Scientist: The target is a polyubiquitin-like protein from Hevea brasiliensis: MESVEVMLSVTRTKDKLTIDFFMPSSATILHVKEKIEKILKYKVESQALFCNGKTLEDDHSLEFYKFGNFARLDLDELPPQKKFCILVKSPNKETLMKVKATTTVSYLKDKIEKKWGVYKDRLILAHNHEAMDNNLPLSRYNVHTHPVIEVVIQDEPR

The starting minibinder is: MSRADEDLRRFLRLLINAAEQDPDWRDQVDYAAILLEMLRERGAMPDEEYEYYRARLERLRRQ

The two are predicted to dock like this:
């Protein structure tokens, strides 16, 4: 059973360039940003999408916003993200890494997997004792105020 | 000393070491200096250790 198609008209605020494309109504804002990345070459992390001045959240579907068959969206390109340093540690390993505020927890897990040779799905990342959600950027946890991320390595995914 | 202060002191030590050994980390020297001063203001940095790190950071700035 296919969802309803939504025509999205996305206008880049800096120069009013407009791109149009269809997405199924079940698509999330993240999927929309991925499509925009293919068209305009902006990394998802550098995109902010708005409708009528309201920020659209990555994990919500087009259906959630009740756009019907058409929506006009505004796209802001976020300014270049300055890298900052964090300490990533577990009981027996520690590493310095340079990251951006918009780096997602999932992407950070990819970097740790590569560096430590531990499968990504065994990693639980925490900041100030709060387990971190794969889909959120580091800025949601205010990592800049205490730039230490703890890693728990699970024996088995549960 | 709190666990958070211990973590930040370890972070500072690792930053200074990295900046001394790898040019790609030299851009962290000013940040490390800010971190050092913050730790001292919080009482988490003994005077001898403070002077030791301060001297290393000053040497890095002169590079």
């Amino acid at each position: 059973m296919e969802s309803v198609e939504v025509m999205l008209s996305v206008t880049r605020t800096k120069d009013k360039l407009t791109i149009d494309f269809f997405m199924p109504s079940s698509a999330t804002i993240l999927h929309v940003k991925e499509k925009i990345e293919k068209i305009l070459k902006y990394k998802v992390e550098s995109q902010a999408l708005f409708c009528n001045g309201k920020t659209l959240e990555d994990d919500h579907s087009l259906e959630f916003y009740k756009f019907g068959n058409f929506a006009r969206l505004d796209l802001d390109e976020l300014p270049p993200q300055k890298k900052f340093c964090i300490l990533v540690k577990s009981p027996n390993k520690e590493t310095l890494m340079k990251v951006k505020a918009t780096t997602t927890v999932s992407y950070l897990k990819d970097k740790i997997e590569k560096k430590w040779g531990v499968y990504k799905d065994r990693l639980i990342l925490a900041h100030n004792h709060e387990a971190m959600d794969n889909n959120l950027p580091l800025s949601r946890y205010n990592v800049h105020t205490h730039p230490v991320i703890e890693v728990v390595i699970q024996d088995e995914p549960r | 000393m709190s666990r958070a202060d211990e973590d930040l002191r370890r972070f500072l030590r690792l930053l200074i070491n990295a900046a001394e050994q790898d040019p790609d980390w030299r851009d962290q020297v000013d940040y490390a200096a800010i971190l050092l001063e913050m730790l001292r203001e919080r009482g988490a940095m003994p005077d001898e250790e403070y002077e030791y790190y301060r001297a290393r950071l000053e040497r890095l700035r002169r590079q």

Colleague: All structures and binding effects here are predicted by computation, not measured in a laboratory.

Scientist: What does Leu14 to Tyr do in the binder's first helix?

Colleague: The calculation strongly disfavors it. Leu14 rests against the target's Glu94 and Leu96, and with tyrosine no reliable complex emerges. The larger, hydroxyl-bearing ring may not fit there.

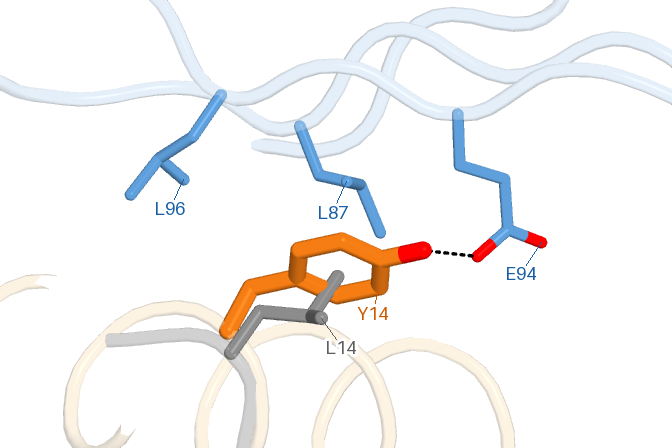
Leu14 to Tyr with target Leu87, Glu94 and Leu96, showing the old side chain in gray, the new in orange and the target's residues in blue. In every panel, a dashed line is a polar contact in that particular model; some don't hold up in repeat predictions, and the text doesn't count them.

Scientist: And Asp7 to Val, in the same helix?

Colleague: That is heavily disfavored too. Valine keeps the contact with target Val148 and removes a negative charge near Glu150, but it cannot form aspartate's salt bridge to Lys89. That pairing seems to outweigh both the charge relief and a new contact between binder Gln28 and target Cys85.

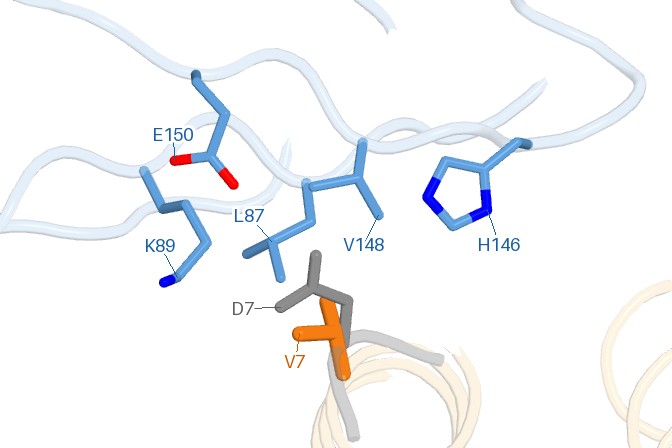
Asp7 to Val with target Lys89, Val148 and Glu150.

Scientist: How about Arg42 to Gln, in the second helix?

Colleague: The calculation is essentially indifferent. Neither side chain makes lasting contact with the target, which probably explains why the charge is dispensable. Arg42 stays.

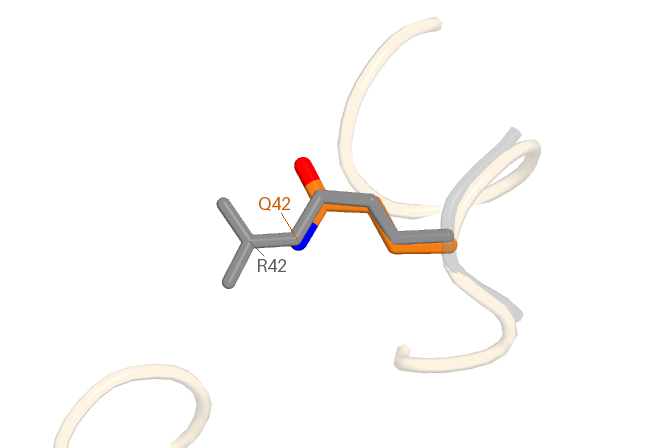
Arg42 to Gln, with no target residue near enough to draw.

Scientist: What happens with Gln28 to His?

Colleague: It is disfavored. Glutamine only grazes the target's Cys85 and Lys98, whereas histidine settles against both. However, binder Asp27 loses its salt bridge to Lys98, so the ring may gain packing at the expense of a more useful charge pair.

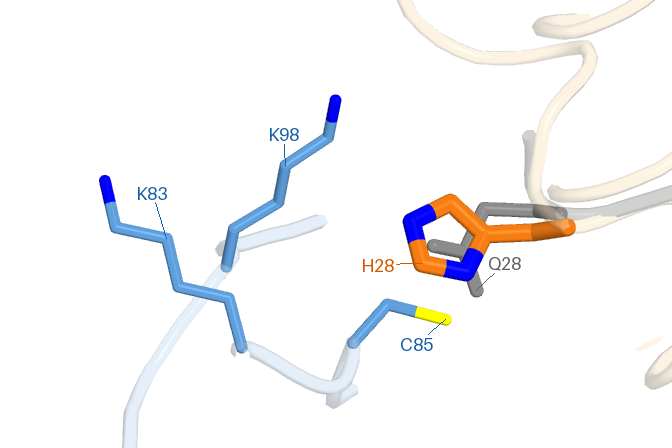
Gln28 to His with target Lys83, Cys85 and Lys98.

Scientist: Back in the first helix, what about Phe11 to Tyr?

Colleague: The calculation disfavors it sharply. Phe11 sits in a largely nonpolar patch formed by the target's Cys85, Ile86, Leu87, Leu96 and Pro147. Tyrosine adds only a hydroxyl, yet the binding arrangement becomes uncertain. Presumably the patch lacks room or a hydrogen-bond partner for that group.

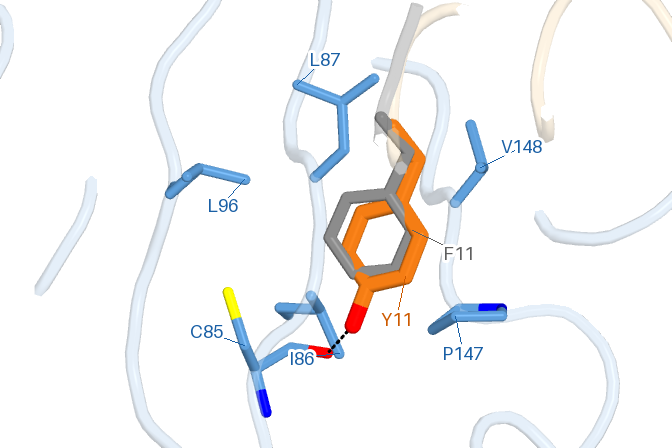
Phe11 to Tyr with target Cys85, Ile86, Leu87, Leu96 and Pro147.

Scientist: And Ala18 to Asp?

Colleague: It is strongly disfavored. Alanine just brushes target Leu96, and with aspartate there is no dependable placement of the binder. A charge beside that hydrophobic side chain is probably costly, and aspartate is also a poorer helix former.

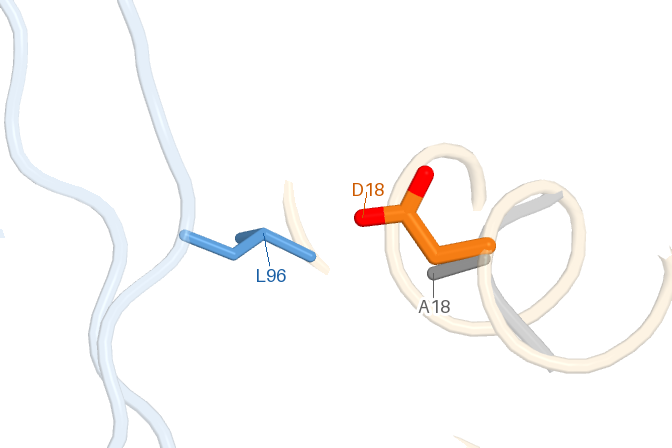
Ala18 to Asp with target Leu96.

Scientist: What if Arg3 to Tyr comes together with Arg10 to Gln?

Colleague: The pair is neither favored nor disfavored, and is not kept. Both substitutions remove positive charge near target Lys89, and Tyr3 makes no steady contact. Gln10 still leans on target Leu87, but trades arginine's salt bridge to Glu94 for hydrogen bonds to Lys89 and Glu94. Gains and losses may cancel.

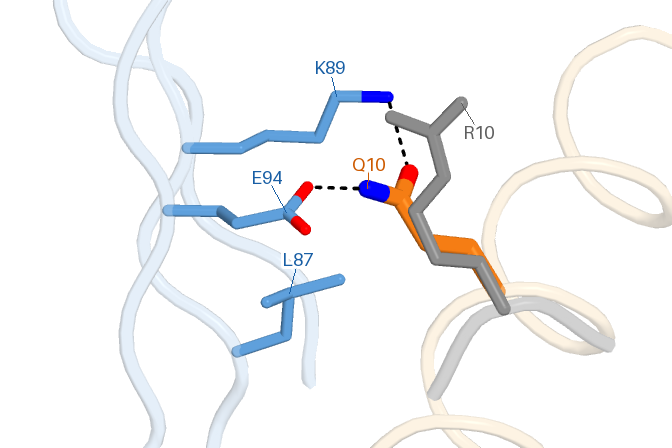
Arg10 to Gln with target Leu87, Lys89 and Glu94.

Scientist: And Arg3 to Glu with Ala4 to Arg?

Colleague: Again the calculation has no real preference. Arg4 lies against target His146, which alanine hardly reaches, and hydrogen-bonds to the backbone of Thr145. Glu3 exchanges a like-charge neighbor, target Lys89, for another, Glu150. The starting sequence remains the best design so far.

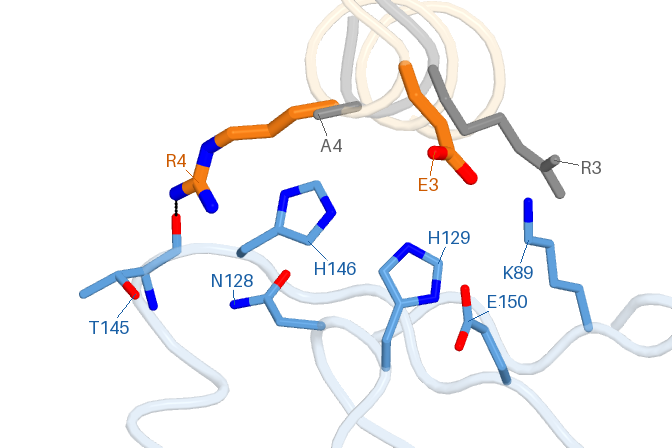
Ala4 to Arg and Arg3 to Glu with target Lys89, Thr145, His146 and Glu150.

Scientist: How does Phe11 to Met fare?

Colleague: The calculation disfavors it. Methionine keeps the target's Cys85, Ile86, Leu87 and Pro147 but loses Leu96, which binder Leu15 picks up. Binder Leu14 also leaves target Glu94. A flexible nonpolar chain apparently fills this patch less well than a flat ring.

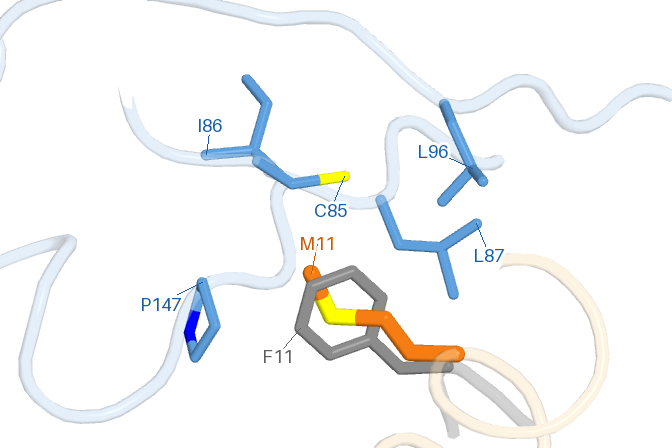
Phe11 to Met with target Cys85, Ile86, Leu87, Leu96 and Pro147.

Scientist: Then Phe11 to His?

Colleague: Also disfavored. Histidine hydrogen-bonds to the backbone of target Cys85 but likewise gives up Leu96. Binder Leu8, Leu15 and Gln28 gain contacts with target Pro147, Leu96 and Phe84, respectively. These evidently do not make up for a smaller, more polar ring in a nonpolar site.

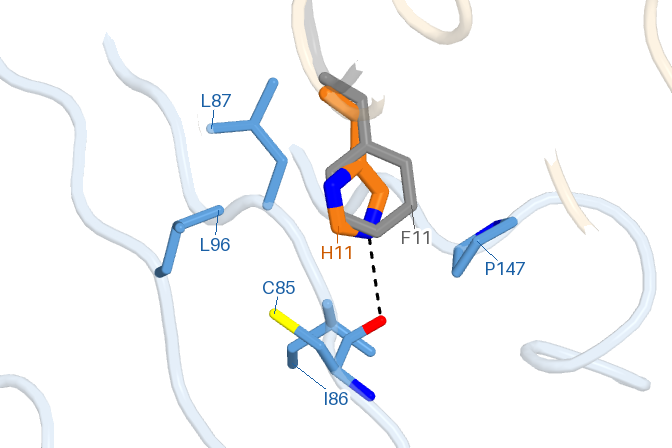
Phe11 to His with target Cys85, Ile86, Leu87, Leu96 and Pro147.

Scientist: What about Leu15 to Ile?

Colleague: The calculation rates it about level. Isoleucine keeps the contact with target Cys85 and adds Leu96. Either hydrophobic shape seems acceptable, and Leu15 stays.

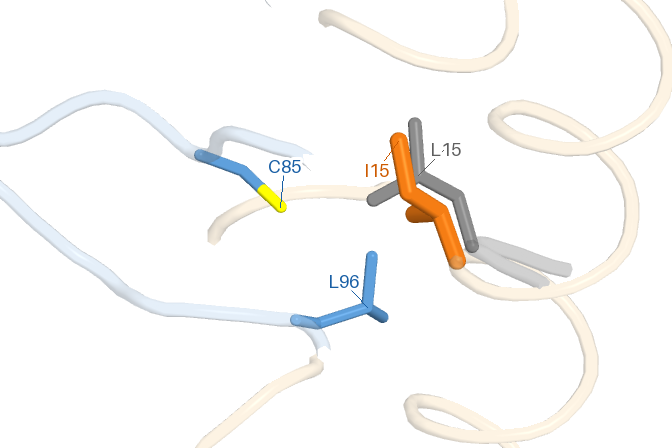
Leu15 to Ile with target Cys85 and Leu96.

Scientist: And Phe11 to Asp?

Colleague: It is heavily disfavored, and no trustworthy complex results. Aspartate would put a short, charged side chain where phenylalanine covers the target's nonpolar patch, probably losing packing while paying to shed water.

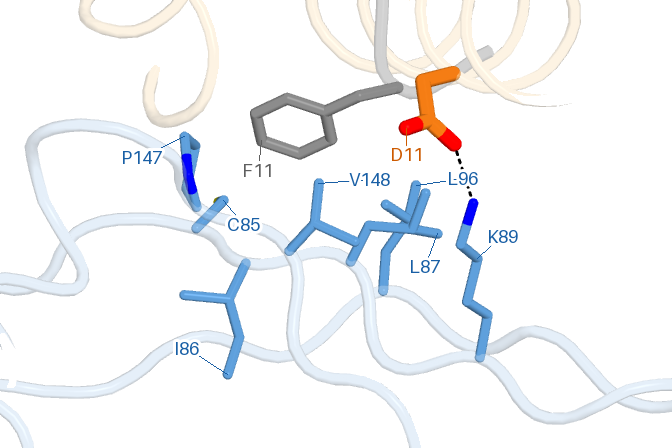
Phe11 to Asp with target Cys85, Ile86, Leu87, Leu96 and Pro147.

Scientist: In the second helix, what does Tyr31 to His do?

Colleague: The calculation disfavors it. Tyrosine lightly touches target Pro147, while histidine holds no steady contact. The larger ring's reach may matter, though so faint a contact explains little.

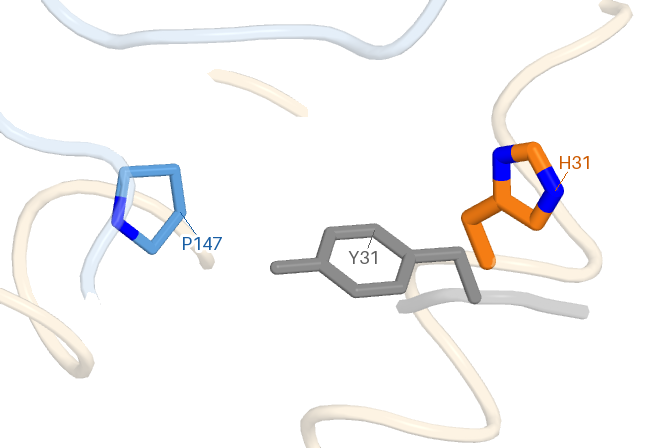
Tyr31 to His with target Pro147.

Scientist: What about Ile34 to Phe together with Met38 to Val?

Colleague: This variant is favored and becomes the best design so far. Neither original residue holds onto the target, nor does Val38, and Phe34 only skims target His144. The larger changes lie elsewhere. Binder Gln28 gains packing against target Phe84 and a hydrogen bond to the Lys83 backbone. Binder Tyr31 now lies against target Phe84, His144 and Pro147, hydrogen-bonding to the His144 backbone. Meanwhile, binder Leu8 moves from target His146 to Pro147, and binder Leu14 leaves Glu94 and Leu96. The binder seems to reseat with its second helix more engaged, but neither substitution can be credited alone.

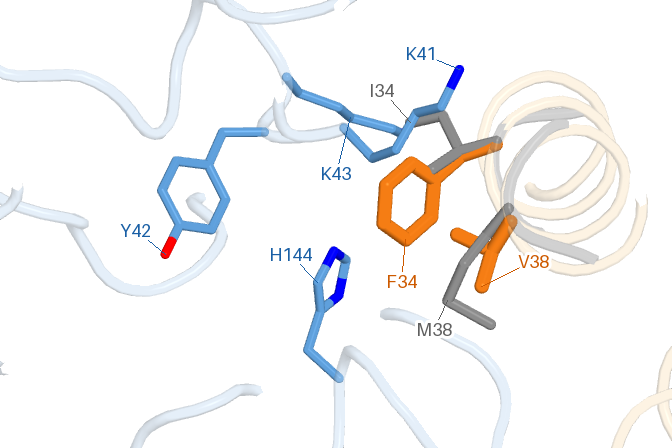
Ile34 to Phe and Met38 to Val, with the old binder laid onto the new pose, and target Lys41, Tyr42, Lys43 and His144.

Scientist: With those carried forward, how does Ala4 to Arg do by itself?

Colleague: It is disfavored. Arginine again reaches target His146 and the Thr145 backbone. But binder Leu8 slips from target Pro147 back to His146, and binder Gln28 loses Lys83 and Phe84. Although binder Arg10 and Leu14 regain packing on target Glu94, the substitution appears to undo part of the new seating.

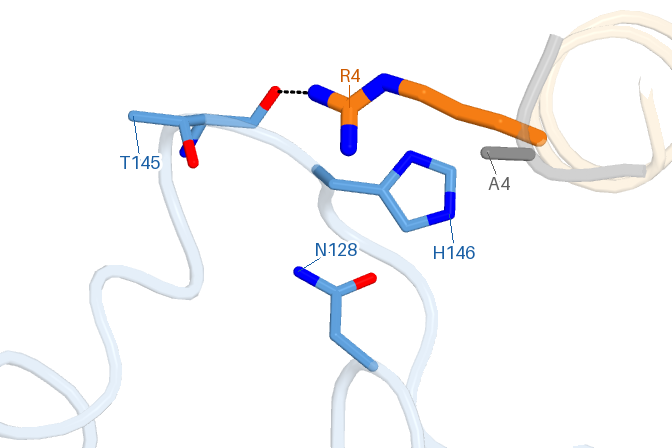
Ala4 to Arg with target Asn128, Thr145 and His146.

Scientist: And Ala18 to Leu combined with Tyr31 to Leu?

Colleague: The calculation strongly disfavors the pair, giving no reliable arrangement. Ala18 has only a glancing contact with target Leu96, whereas Tyr31 supplies ring packing on Phe84, His144 and Pro147, plus a hydrogen bond that leucine's side chain cannot make. That makes position 31 the likelier cause, though this variant cannot separate them.

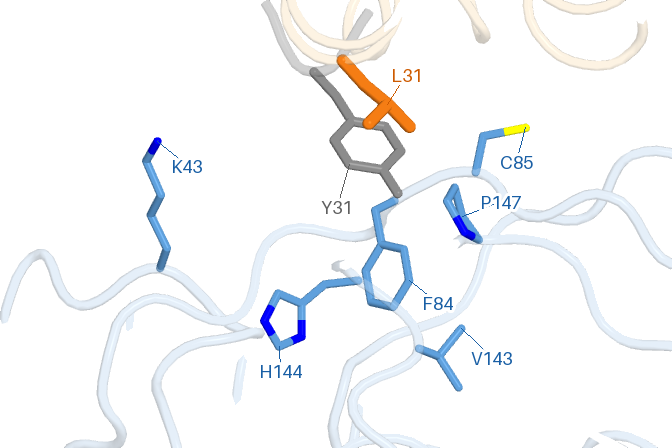
Tyr31 to Leu with target Phe84, His144 and Pro147.

Scientist: What does Ala18 to Leu do alone?

Colleague: The calculation favors it, making this the best design so far and pointing to the loss of Tyr31 as the previous variant's problem. Leu18 still only grazes target Leu96, so its own contact does not explain the gain. Elsewhere, binder Phe34 now packs against target His144 and Thr145, while binder Leu14 loses Leu87. The benefit may come indirectly, through a small shift of the helices.

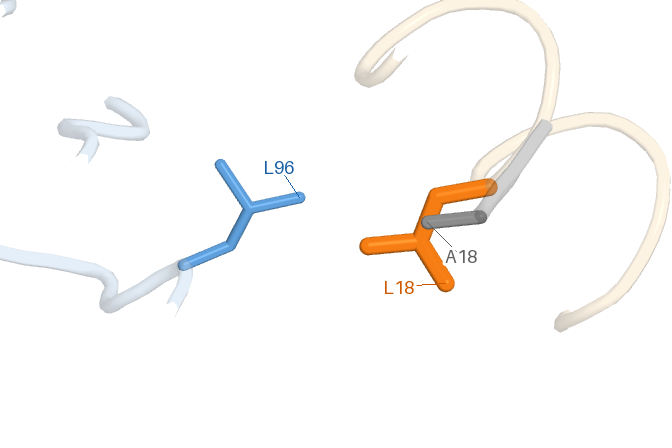
Ala18 to Leu with target Leu96.

Scientist: What about Arg3 to Trp with Trp25 to Phe?

Colleague: That pair is disfavored. Trp3 reaches the target's Asn128 and His129, where arginine has no steady partner. Phe25 keeps target Cys85 and Lys98 but loses tryptophan's contacts with Leu96 and Met97, and binder Phe34 comes off His144. The smaller ring at position 25 plausibly costs packing, but neither substitution is isolated.

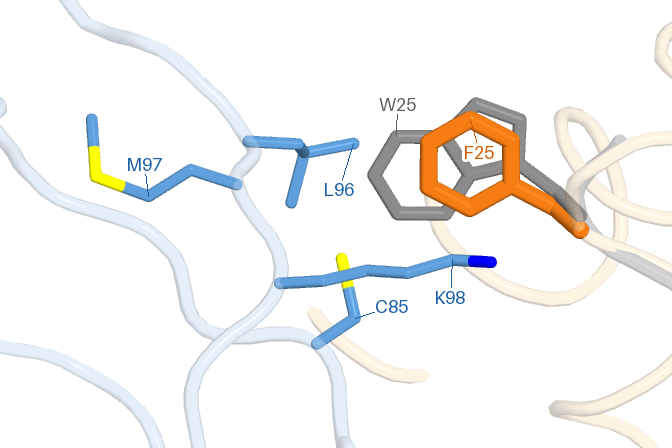
Trp25 to Phe with target Cys85, Leu96, Met97 and Lys98.

Scientist: Which design comes out best overall?

Colleague: The one carrying Ala18 to Leu, Ile34 to Phe and Met38 to Val. The calculation strongly favors it over the start and models its interface with confidence. Its sequence is: MSRADEDLRRFLRLLINLAEQDPDWRDQVDYAAFLLEVLRERGAMPDEEYEYYRARLERLRRQ

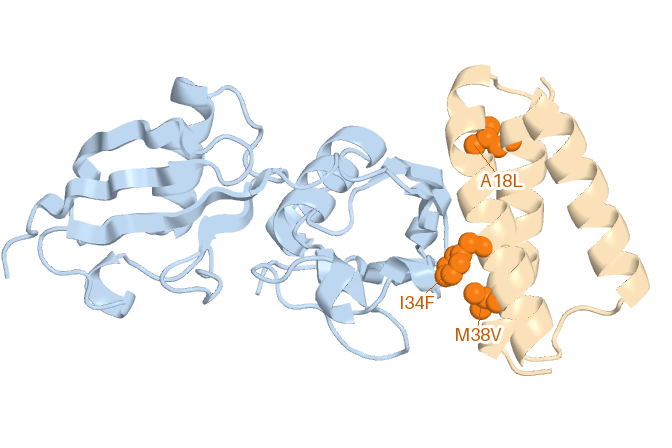
The whole final complex, with the target in pale blue, the binder in pale orange and the side chains that differ from the start as orange spheres.

Scientist: So what does this target want from a binder?

Colleague: The predictions favor a hydrophobic, aromatic center. Binder Phe11 covers the target's Cys85, Ile86, Leu87, Leu96 and Pro147, and is preferred to every replacement tried. Binder Trp25 spans target Cys85 and Leu96 through Lys98, with leucine or isoleucine at position 15 beside Cys85. Binder Tyr31 supplies a ring and a hydrogen bond around target Phe84, His144 and Pro147, supported by binder Leu8, Phe34 and Leu35. Position 18 favors leucine.

Around that center, the favored design pairs binder Asp7 with target Lys89, Arg10 with Glu94, and Asp27 with Lys98, while binder Gln28 hydrogen-bonds to the target backbone at Lys83 and Cys85. Of those salt bridges, Arg10's looks the most replaceable.

The predictions argue against polar or charged side chains at binder position 11, aspartate at 18, tyrosine at 14, and giving up Asp7 or Tyr31. They also discourage adding contacts, as His28 and Arg4 do, when existing ones are displaced in return.